The most distinctive residue at this site is a tyrosine, which lines up with a phenylalanine and a leucine to form a greasy patch beside an accessible strand edge. The target is bacterial orotate phosphoribosyltransferase, an enzyme of pyrimidine synthesis, and the binder is a 75-residue miniprotein. Every structure and outcome here is a computed prediction, untested by experiment.

Target sequence: MENREKLLQLLKEKALRFGQFVLASGRKSDYYINGKLVSLDPEGLYLLSEIILDRVKNDKVDAIGGMTLGADPMVGGVIVLAGQRGLPLRGFIVRKERKGHGTESQVEGTLRKGDRVVIVEDVSTTGGSSLKAIKVVEELGCQVVKVIALLDRDEGTRENFSKGGYKYEPIFTTSDLGIEA

Starting binder: VNFTVSAKRIDDDDDDIYELTFTFENGTEVTPTNVQIGDEVTITDPETGASVKVRLIYADDDDDDAVVVEILSQR

In silico complex, binder last:
């Protein structure tokens, strides 16, 4: 609980920006969240990694990863803590596109058929980025255990993951920021 | 001034350069190109003369919903 409250304060102080924003859907928003200002912050990444590792340590997870670039610092932080604790949790990153020539993989890191994986995302609006990452890892024969987001903007992600049958565990929502949906 | 916005990455994987499409309520489209994150562009609806200055805050062409612009001014 203390780690989560500290992370919430950092998110409010460093990542939250008020203004007049327009998203792809045409939805107007008076705020924007840049989760990387927390996940690339030394205290922010530590707290975030502790929370994520605690949430997955009992789920028999083989690897943790997500779509580049939002996932990249989160994955790094979590696997460093896992290494310190002797946990065999590997990291992976899903690329936007496959590499060019020859046999090419859309995944950086090691995934094996049958791996149980967790997907991470910094800020989710619809979950589209994580759903793309899910499709890639499932095509490789992995099982997605859950999806964890630093922040859910409550703009359809929960519904989209429910339709797909995926367990979704955002750390924070807009309600936690004091923003009405 | 109301609009929707989409982004398409131009074919250079080494640079995150986008073509933005702004669609106004009347259906008119304006498509500034060679836009990078942090750039400011001014778009004008040729039918109404309405003008909006925006900044590209975020874009990811793998997710059609992953574009954000900030309205800086409008006329």
């Amino acid at each position: 609980m203390e780690n989560r409250e500290k992370l919430l304060q950092l998110l409010k102080e460093k990542a939250l920006r008020f203004g007049q924003f327009v998203l792809a859907s045409g939805r107007k928003s008076d705020y924007y969240i840049n989760g990387k200002l927390v996940s690339l912050d030394p205290e922010g990444l530590y707290l975030l990694s502790e929370i994520i590792l605690d949430r997955v340590k009992n789920d028999k997870v083989d690897a943790i990863g997500g779509m580049t670039l939002g996932a990249d610092p989160m994955v790094g932080g979590v696997i460093v803590l896992a290494g310190q604790r002797g946990l065999p949790l590997r990291g992976f990153i899903v690329r936007k596109e496959r590499k060019g020539h020859g046999t090419e993989s859309q995944v950086e890191g090691t995934l094996r058929k049958g791996d149980r994986v967790v997907i991470v995302e910094d800020v989710s609006t619809t979950g589209g980025s994580s759903l793309k990452a899910i499709k890639v890892v499932e095509e490789l024969g992995c099982q997605v255990v859950k999806v964890i987001a630093l922040l859910d903007r409550d703009e359809g992600t929960r519904e989209n993951f429910s339709k797909g049958g995926y367990k979704y565990e955002p750390i924070f929502t807009t309600s936690d920021l004091g923003i009405e949906a | 001034v109301n609009f929707t916005v989409s982004a398409k990455r131009i074919d250079d994987d080494d640079d995150d350069i986008y073509e933005l499409t702004f669609t106004f309520e009347n259906g008119t489209e304006v498509t500034p190109t060679n836009v990078q994150i942090g750039d400011e562009v001014t778009i004008t609806d040729p039918e109404t003369g309405a003008s909006v200055k925006v900044r590209l805050i975020y874009a990811d062409d793998d997710d059609d919903d992953a574009v954000v612009v900030e309205i800086l001014s409008q006329r």

That tyrosine is the target's Y32, and its partners are F21 and L23. At the start, binder I57 and V68 rest on this patch, while binder V67, V69 and I71 make backbone hydrogen bonds to target A24, V22 and Q20, as in a shared β-sheet. Each mutant is compared with the best design so far, called the parent sequence.

## Mutant 1: N2L and V5F

Against the parent sequence, N2L with V5F is predicted to leave binding about the same. In the binder's first strand, F5 settles against target V22, L23 and A24, which valine only grazes. However, leucine cannot make the N2 side chain's kind of polar contact, and the hydrogen bond to target K28 goes, as does binder V67's packing against target A24. Gains and losses may cancel, and neither change is kept.

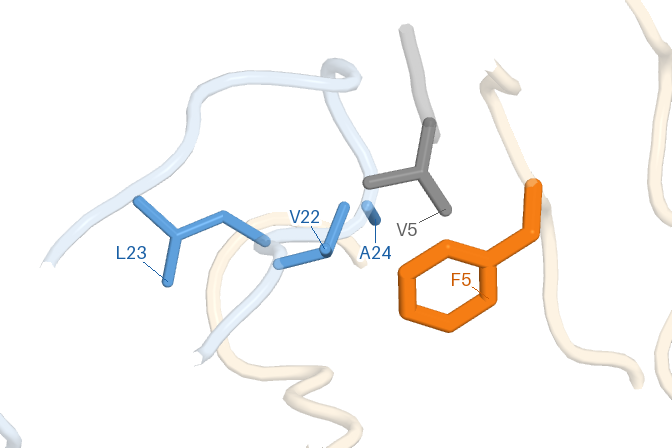
V5F beside target V22, L23 and A24, with the old side chain gray, the new one orange and target residues blue. Here and below, any dashes link polar atoms that lie close in one sampled model; the discussion ignores those that don't recur across predictions.

## Mutant 2: A66Y and V69I

Together, A66Y and V69I weaken predicted binding. Binder loop position 66 only brushes target A24 as either alanine or tyrosine, and strand position 69 keeps its backbone bond to target V22. The contacts don't explain the loss, and the parent sequence stays.

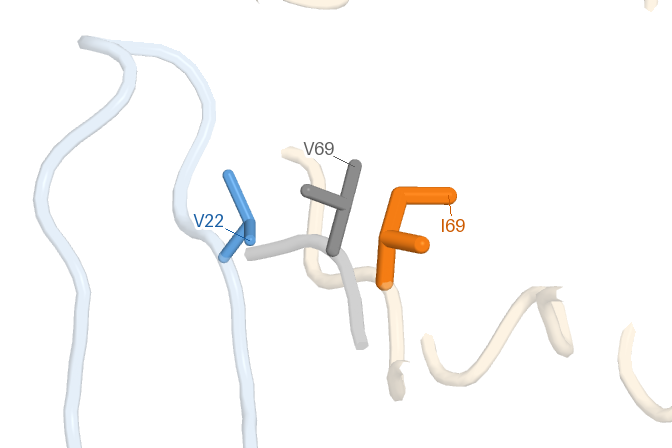
V69I next to target V22.

## Mutant 3: D62W and D64I

After D62W and D64I, the binder is expected to show a large loss in affinity. Both sit in its aspartate-rich loop, where D62 lightly touches target K96 and D64 has no lasting partner. The mutant cannot be placed reliably on the target, so its contacts are unknown. Bulky hydrophobic groups may be a poor match for this polar region, and both are dropped.

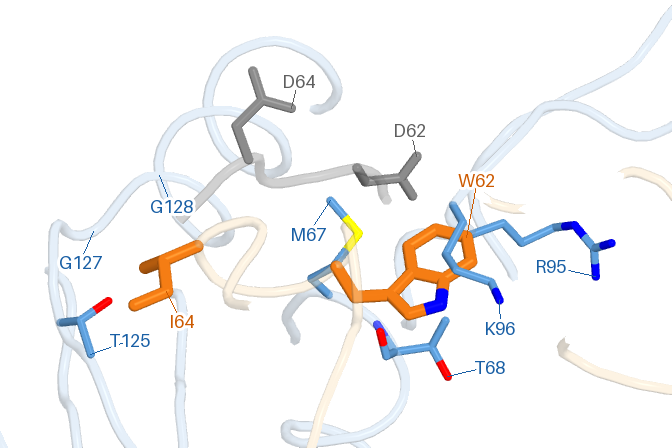
D62W and D64I overlaid on the parent's pose, near target T68, R95, K96 and T125.

## Mutant 4: V67W and V69Y

With V67W and V69Y included, the binder is predicted to underperform the parent sequence. Both positions keep their backbone bonds, and Y69 adds side-chain contact with target V22. But W67 lacks valine's packing against target A24, and binder N2 and T4 lose hold of target K28 and G26. The rings may displace the binder's first strand, and the pair is discarded.

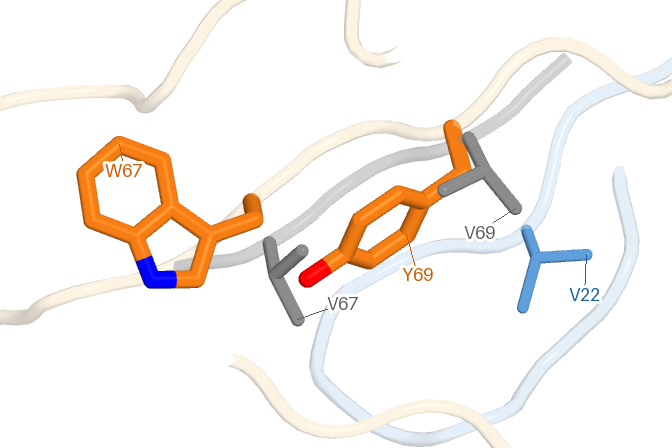
V67W and V69Y near target V22, with the old binder overlaid on the new pose.

## Mutant 5: R9M and D63K

Against the parent sequence, R9M with D63K likely ties on predicted binding. In the binder's first strand, M9 removes a positive charge from beside target K96. In the acidic loop, D63 only skims target S129 and K132, whereas K63 forms a salt bridge with target D122. Both look sensible electrostatically, yet bring no clear benefit and are not carried forward.

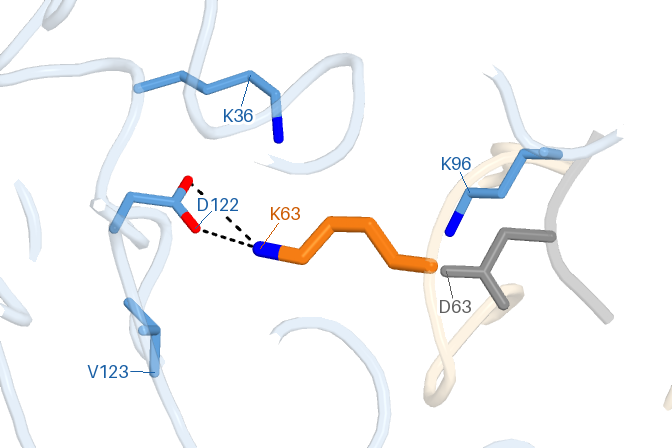
D63K among target K36, K96, D122 and V123, with the old binder overlaid on the new pose.

## Mutant 6: D64N and E70D

Per the model, binding after D64N and E70D moves sharply downward, and no dependable pose emerges. In the parent sequence, loop residue D64 has no regular partner, while strand residue E70 forms a salt bridge with target R17 and lies against target F21. Aspartate keeps the charge but is a methylene shorter and less suited to strands. That makes E70D the likelier cause, though it isn't tested alone. Neither is kept.

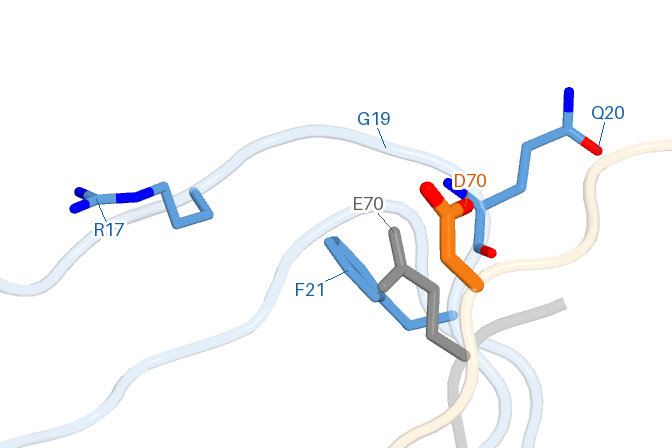
E70D near target R17, G19, Q20 and F21.

## Mutant 7: Y58P and V67A

Against the parent sequence, Y58P with V67A is predicted to give a better binder. In the loop, Y58 hardly reaches target Y32, but P58 hydrogen-bonds to it through the backbone. A67 gives up valine's backbone bond and packing with target A24.

The binder also shifts. Its V5 meets target V22 and its D61 meets target T125, although its D62 approaches the like-charged target E121. Binder N2, F3 and T4 let go of target K28, V22 and G26. Proline restricts the backbone and may set up this arrangement, but the credit belongs to the pair. Both changes enter the parent sequence.

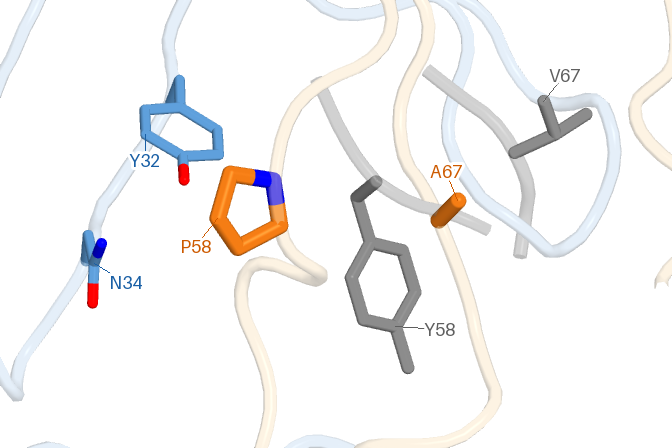
Y58P and V67A with target Y32 and N34, the old binder overlaid on the new pose.

## Mutant 8: D65N and I71M

D65N combined with I71M weakens modelled binding. Binder loop position 65 stays clear of the target, and M71 keeps isoleucine's backbone bond and packing with target Q20. The binder's N-terminus regains target K28 and V22, but its V68 slips off target F21. Losing a β-branched side chain may loosen the pairing strand, though the pair leaves this uncertain. The parent sequence stands.

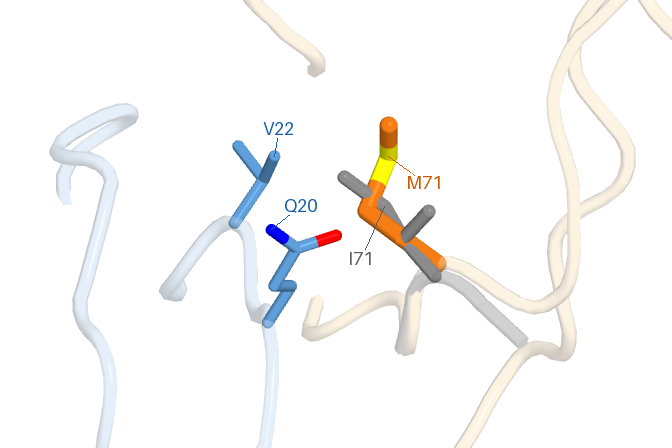
I71M beside target Q20 and V22.

## Mutant 9: P58F

After P58F alone, the binder shows a large predicted loss in affinity. F58 only grazes target Y32, much as the original tyrosine does, and the backbone hydrogen bond disappears. The binder moves, regaining N-terminal contacts with target K28 and V22, while its V5 leaves target V22 and its D61 leaves target T125. This largely undoes the earlier shift, suggesting that backbone shape matters more here than aromatic surface. Proline stays.

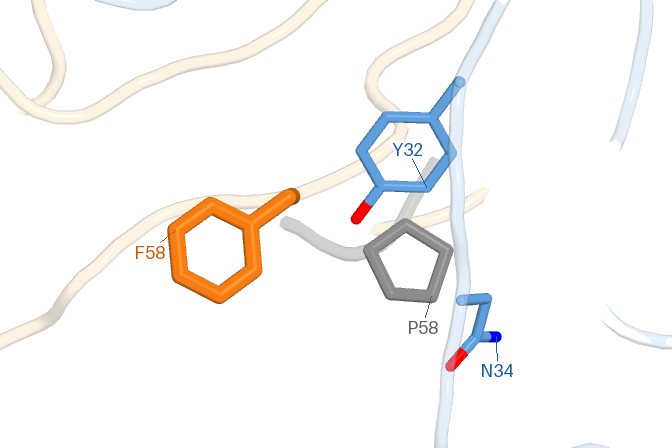
P58F near target Y32 and N34.

## Mutant 10: V69F and I71H

As long as V69F and I71H are included, the binder is expected to fall far short of the parent sequence. Both strand positions keep their backbone bonds, F69 adds packing with target V22, and H71 adds a hydrogen bond to target Q20. Binder A67 also pairs with target A24, though binder D61 leaves target T125. These mostly favorable contacts don't account for so large a drop. Both changes are dropped.

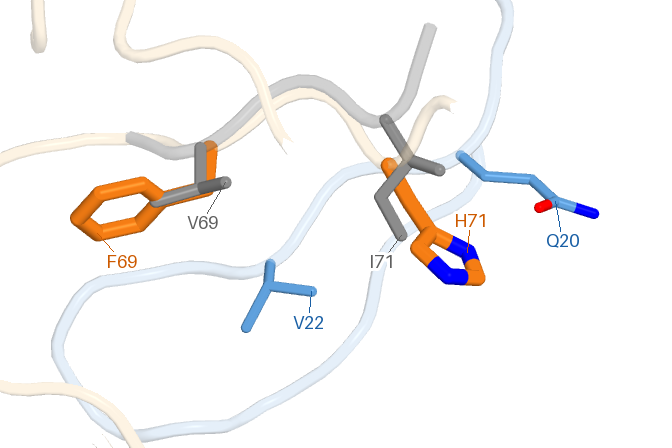
V69F and I71H alongside target Q20 and V22.

## Mutant 11: D60E

Against the parent sequence, D60E likely wins on predicted binding. Binder loop residue D60 already touches target Y32 and forms a salt bridge with target R153. Glutamate keeps both, adds packing against target I33 and R153, and hydrogen-bonds to the I33 backbone. The extra methylene seems to provide the reach to do all of this at once. Nearby, binder D61 stops packing against target T125, and binder D62 moves away from target E121. E60 joins the parent sequence.

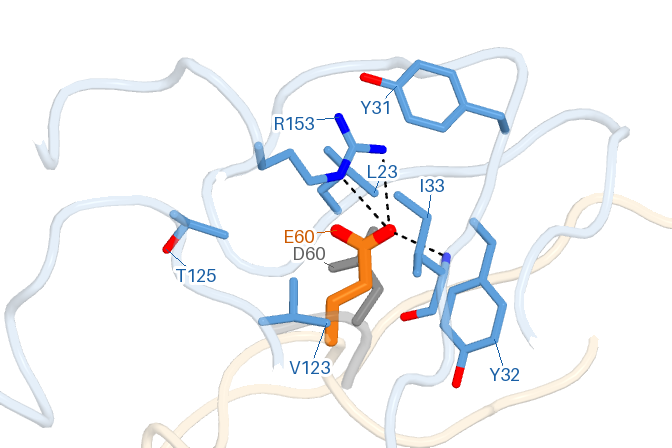
D60E among target residues including Y32, I33 and R153.

## Mutant 12: E60Y and A67W

Per the model, E60Y with A67W moves binding downward. Y60 lies against target Y32 and N34 but loses the R153 salt bridge and the I33 backbone bond. W67 covers target L23 and A24 better than alanine does. As the pose shifts, binder D61 and D62 lose hydrogen bonds to target T125 and K96. The added hydrophobic contact apparently cannot repay the polar losses, so neither change is kept.

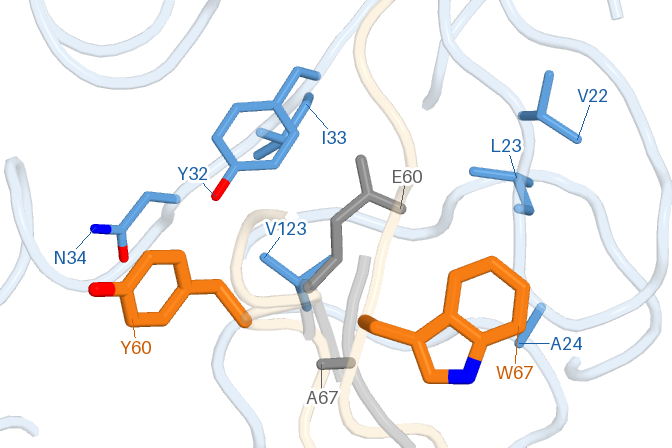
E60Y and A67W with target L23, A24, Y32, I33 and N34.

## Mutant 13: T33F and P58D

Against the parent sequence, T33F with P58D is predicted to leave a much poorer binder. Binder loop position 33 makes no lasting target contact either way. D58 loses the backbone bond to target Y32, and the binder shifts. Its E60 gains a salt bridge with target K96 but loses the I33 hydrogen bond and its packing against target Y32 and R153. This fits proline positioning the loop, although T33F could contribute. Both are discarded.

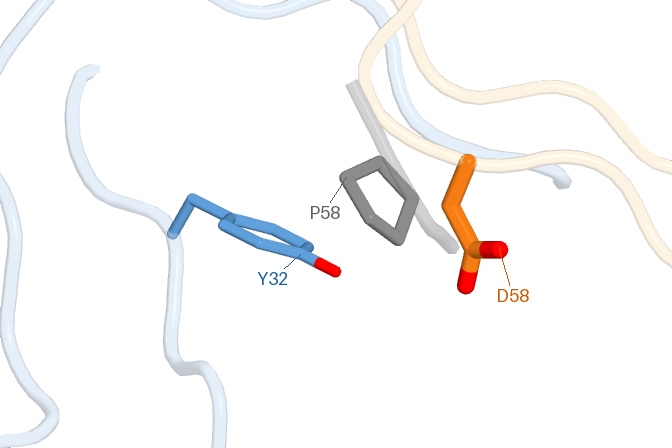
P58D next to target Y32.

## Mutant 14: R9M and E60H

R9M together with E60H weakens computed binding. Binder position 9 is now out of steady contact as either residue. H60 touches and hydrogen-bonds to target N34, abandoning target Y32, I33 and R153. In the altered pose, binder D62 loses its bond to target K96 and nears target E121 again. Histidine probably cannot stand in for the carboxylate, and the parent sequence is retained.

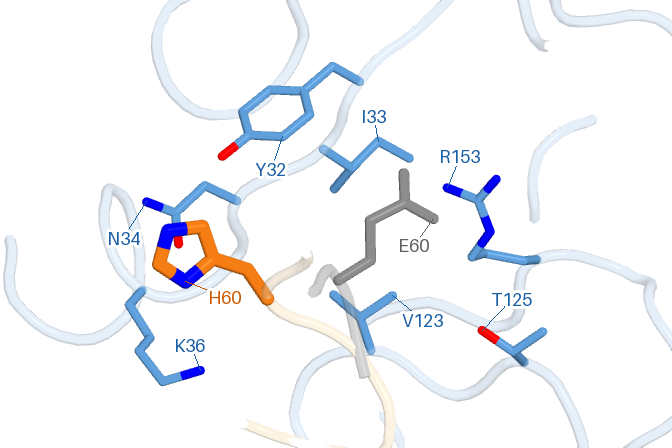
E60H near target Y32, I33, N34 and R153.

## Mutant 15: E60A and D62L

After E60A and D62L, the binder is expected to suffer a large loss in affinity. A60 is too short and nonpolar to keep any of glutamate's bonds. In the parent sequence, D62 forms a salt bridge with target K36, hydrogen-bonds to the backbone of target L69 and G70, and bonds through its own backbone to target K96. Leucine keeps none of this, and the pose shifts. Removing both acids likely unmoors the loop, though their shares can't be separated. Neither change is kept.

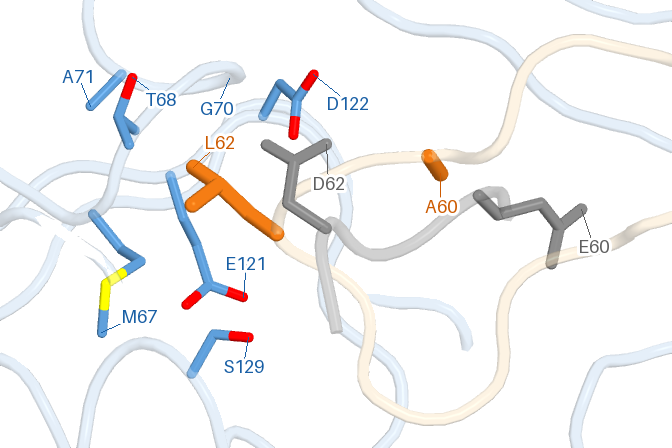
D62L and E60A with target T68, G70, E121 and D122.

## Mutant 16: V5A and V69I

With V5A and V69I included, the binder is predicted to outbind the parent sequence. In their strands, A5 still touches target V22 and I69 keeps its backbone bond to it. Binder F3 gains a backbone hydrogen bond to target K28, while binder D64 comes off target K96. Trimming one side chain and enlarging the other may improve the fit around target V22. V69I is also part of the less favorable mutant 2, so its value may depend on context. Both changes are kept.

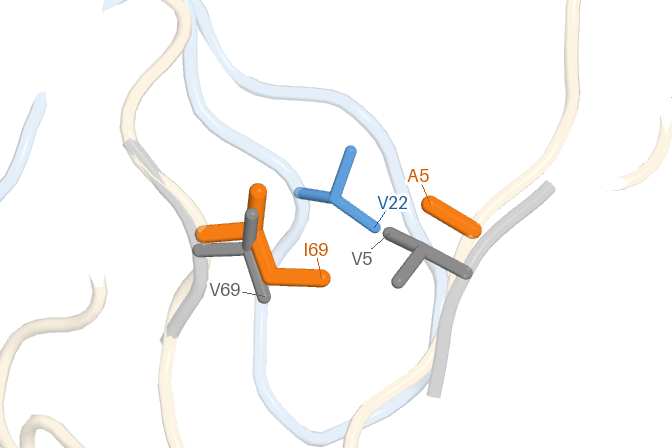
V5A and V69I around target V22.

## The design as a whole

Mutant 16 is the best design overall, carrying V5A, Y58P, D60E, V67A and V69I. Its interface is modelled with confidence, and its predicted binding is far better than the starting binder's.

Final binder: VNFTASAKRIDDDDDDIYELTFTFENGTEVTPTNVQIGDEVTITDPETGASVKVRLIPAEDDDDDAAVIEILSQR

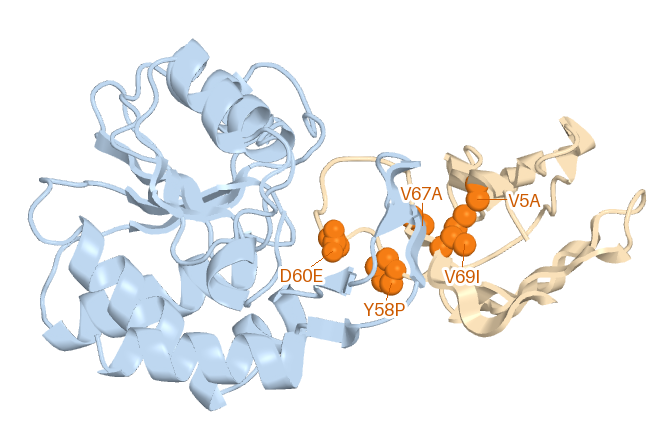
The final complex, with the target pale blue, the binder pale orange and the side chains that differ from the start as orange spheres.

For this target, the predictions favor a binder strand paired with the backbone of target Q20 and V22, with isoleucines at binder positions 69 and 71. Binder I57 and V68 supply aliphatic cover for the target's F21, L23 and Y32 patch, and a glutamate at binder position 70 reaches target R17. Alanines suit binder positions 5 and 67, though each is tested only alongside another change.

The clearest predicted preferences lie in the binder's loop: proline at 58, with its backbone bonded to target Y32, and glutamate at 60, reaching target I33 and R153. Aspartates at 61 and 62 complete the anchor, engaging target T125, K36 and the G70 backbone.

The predictions argue against replacing that proline, shortening E70, swapping the loop's anchoring acids for hydrophobic residues, or putting rings at binder positions 67, 69 and 71, although most of this evidence comes from paired changes. They favor modest side chains that preserve the strand pairing and loop placement over extra bulk.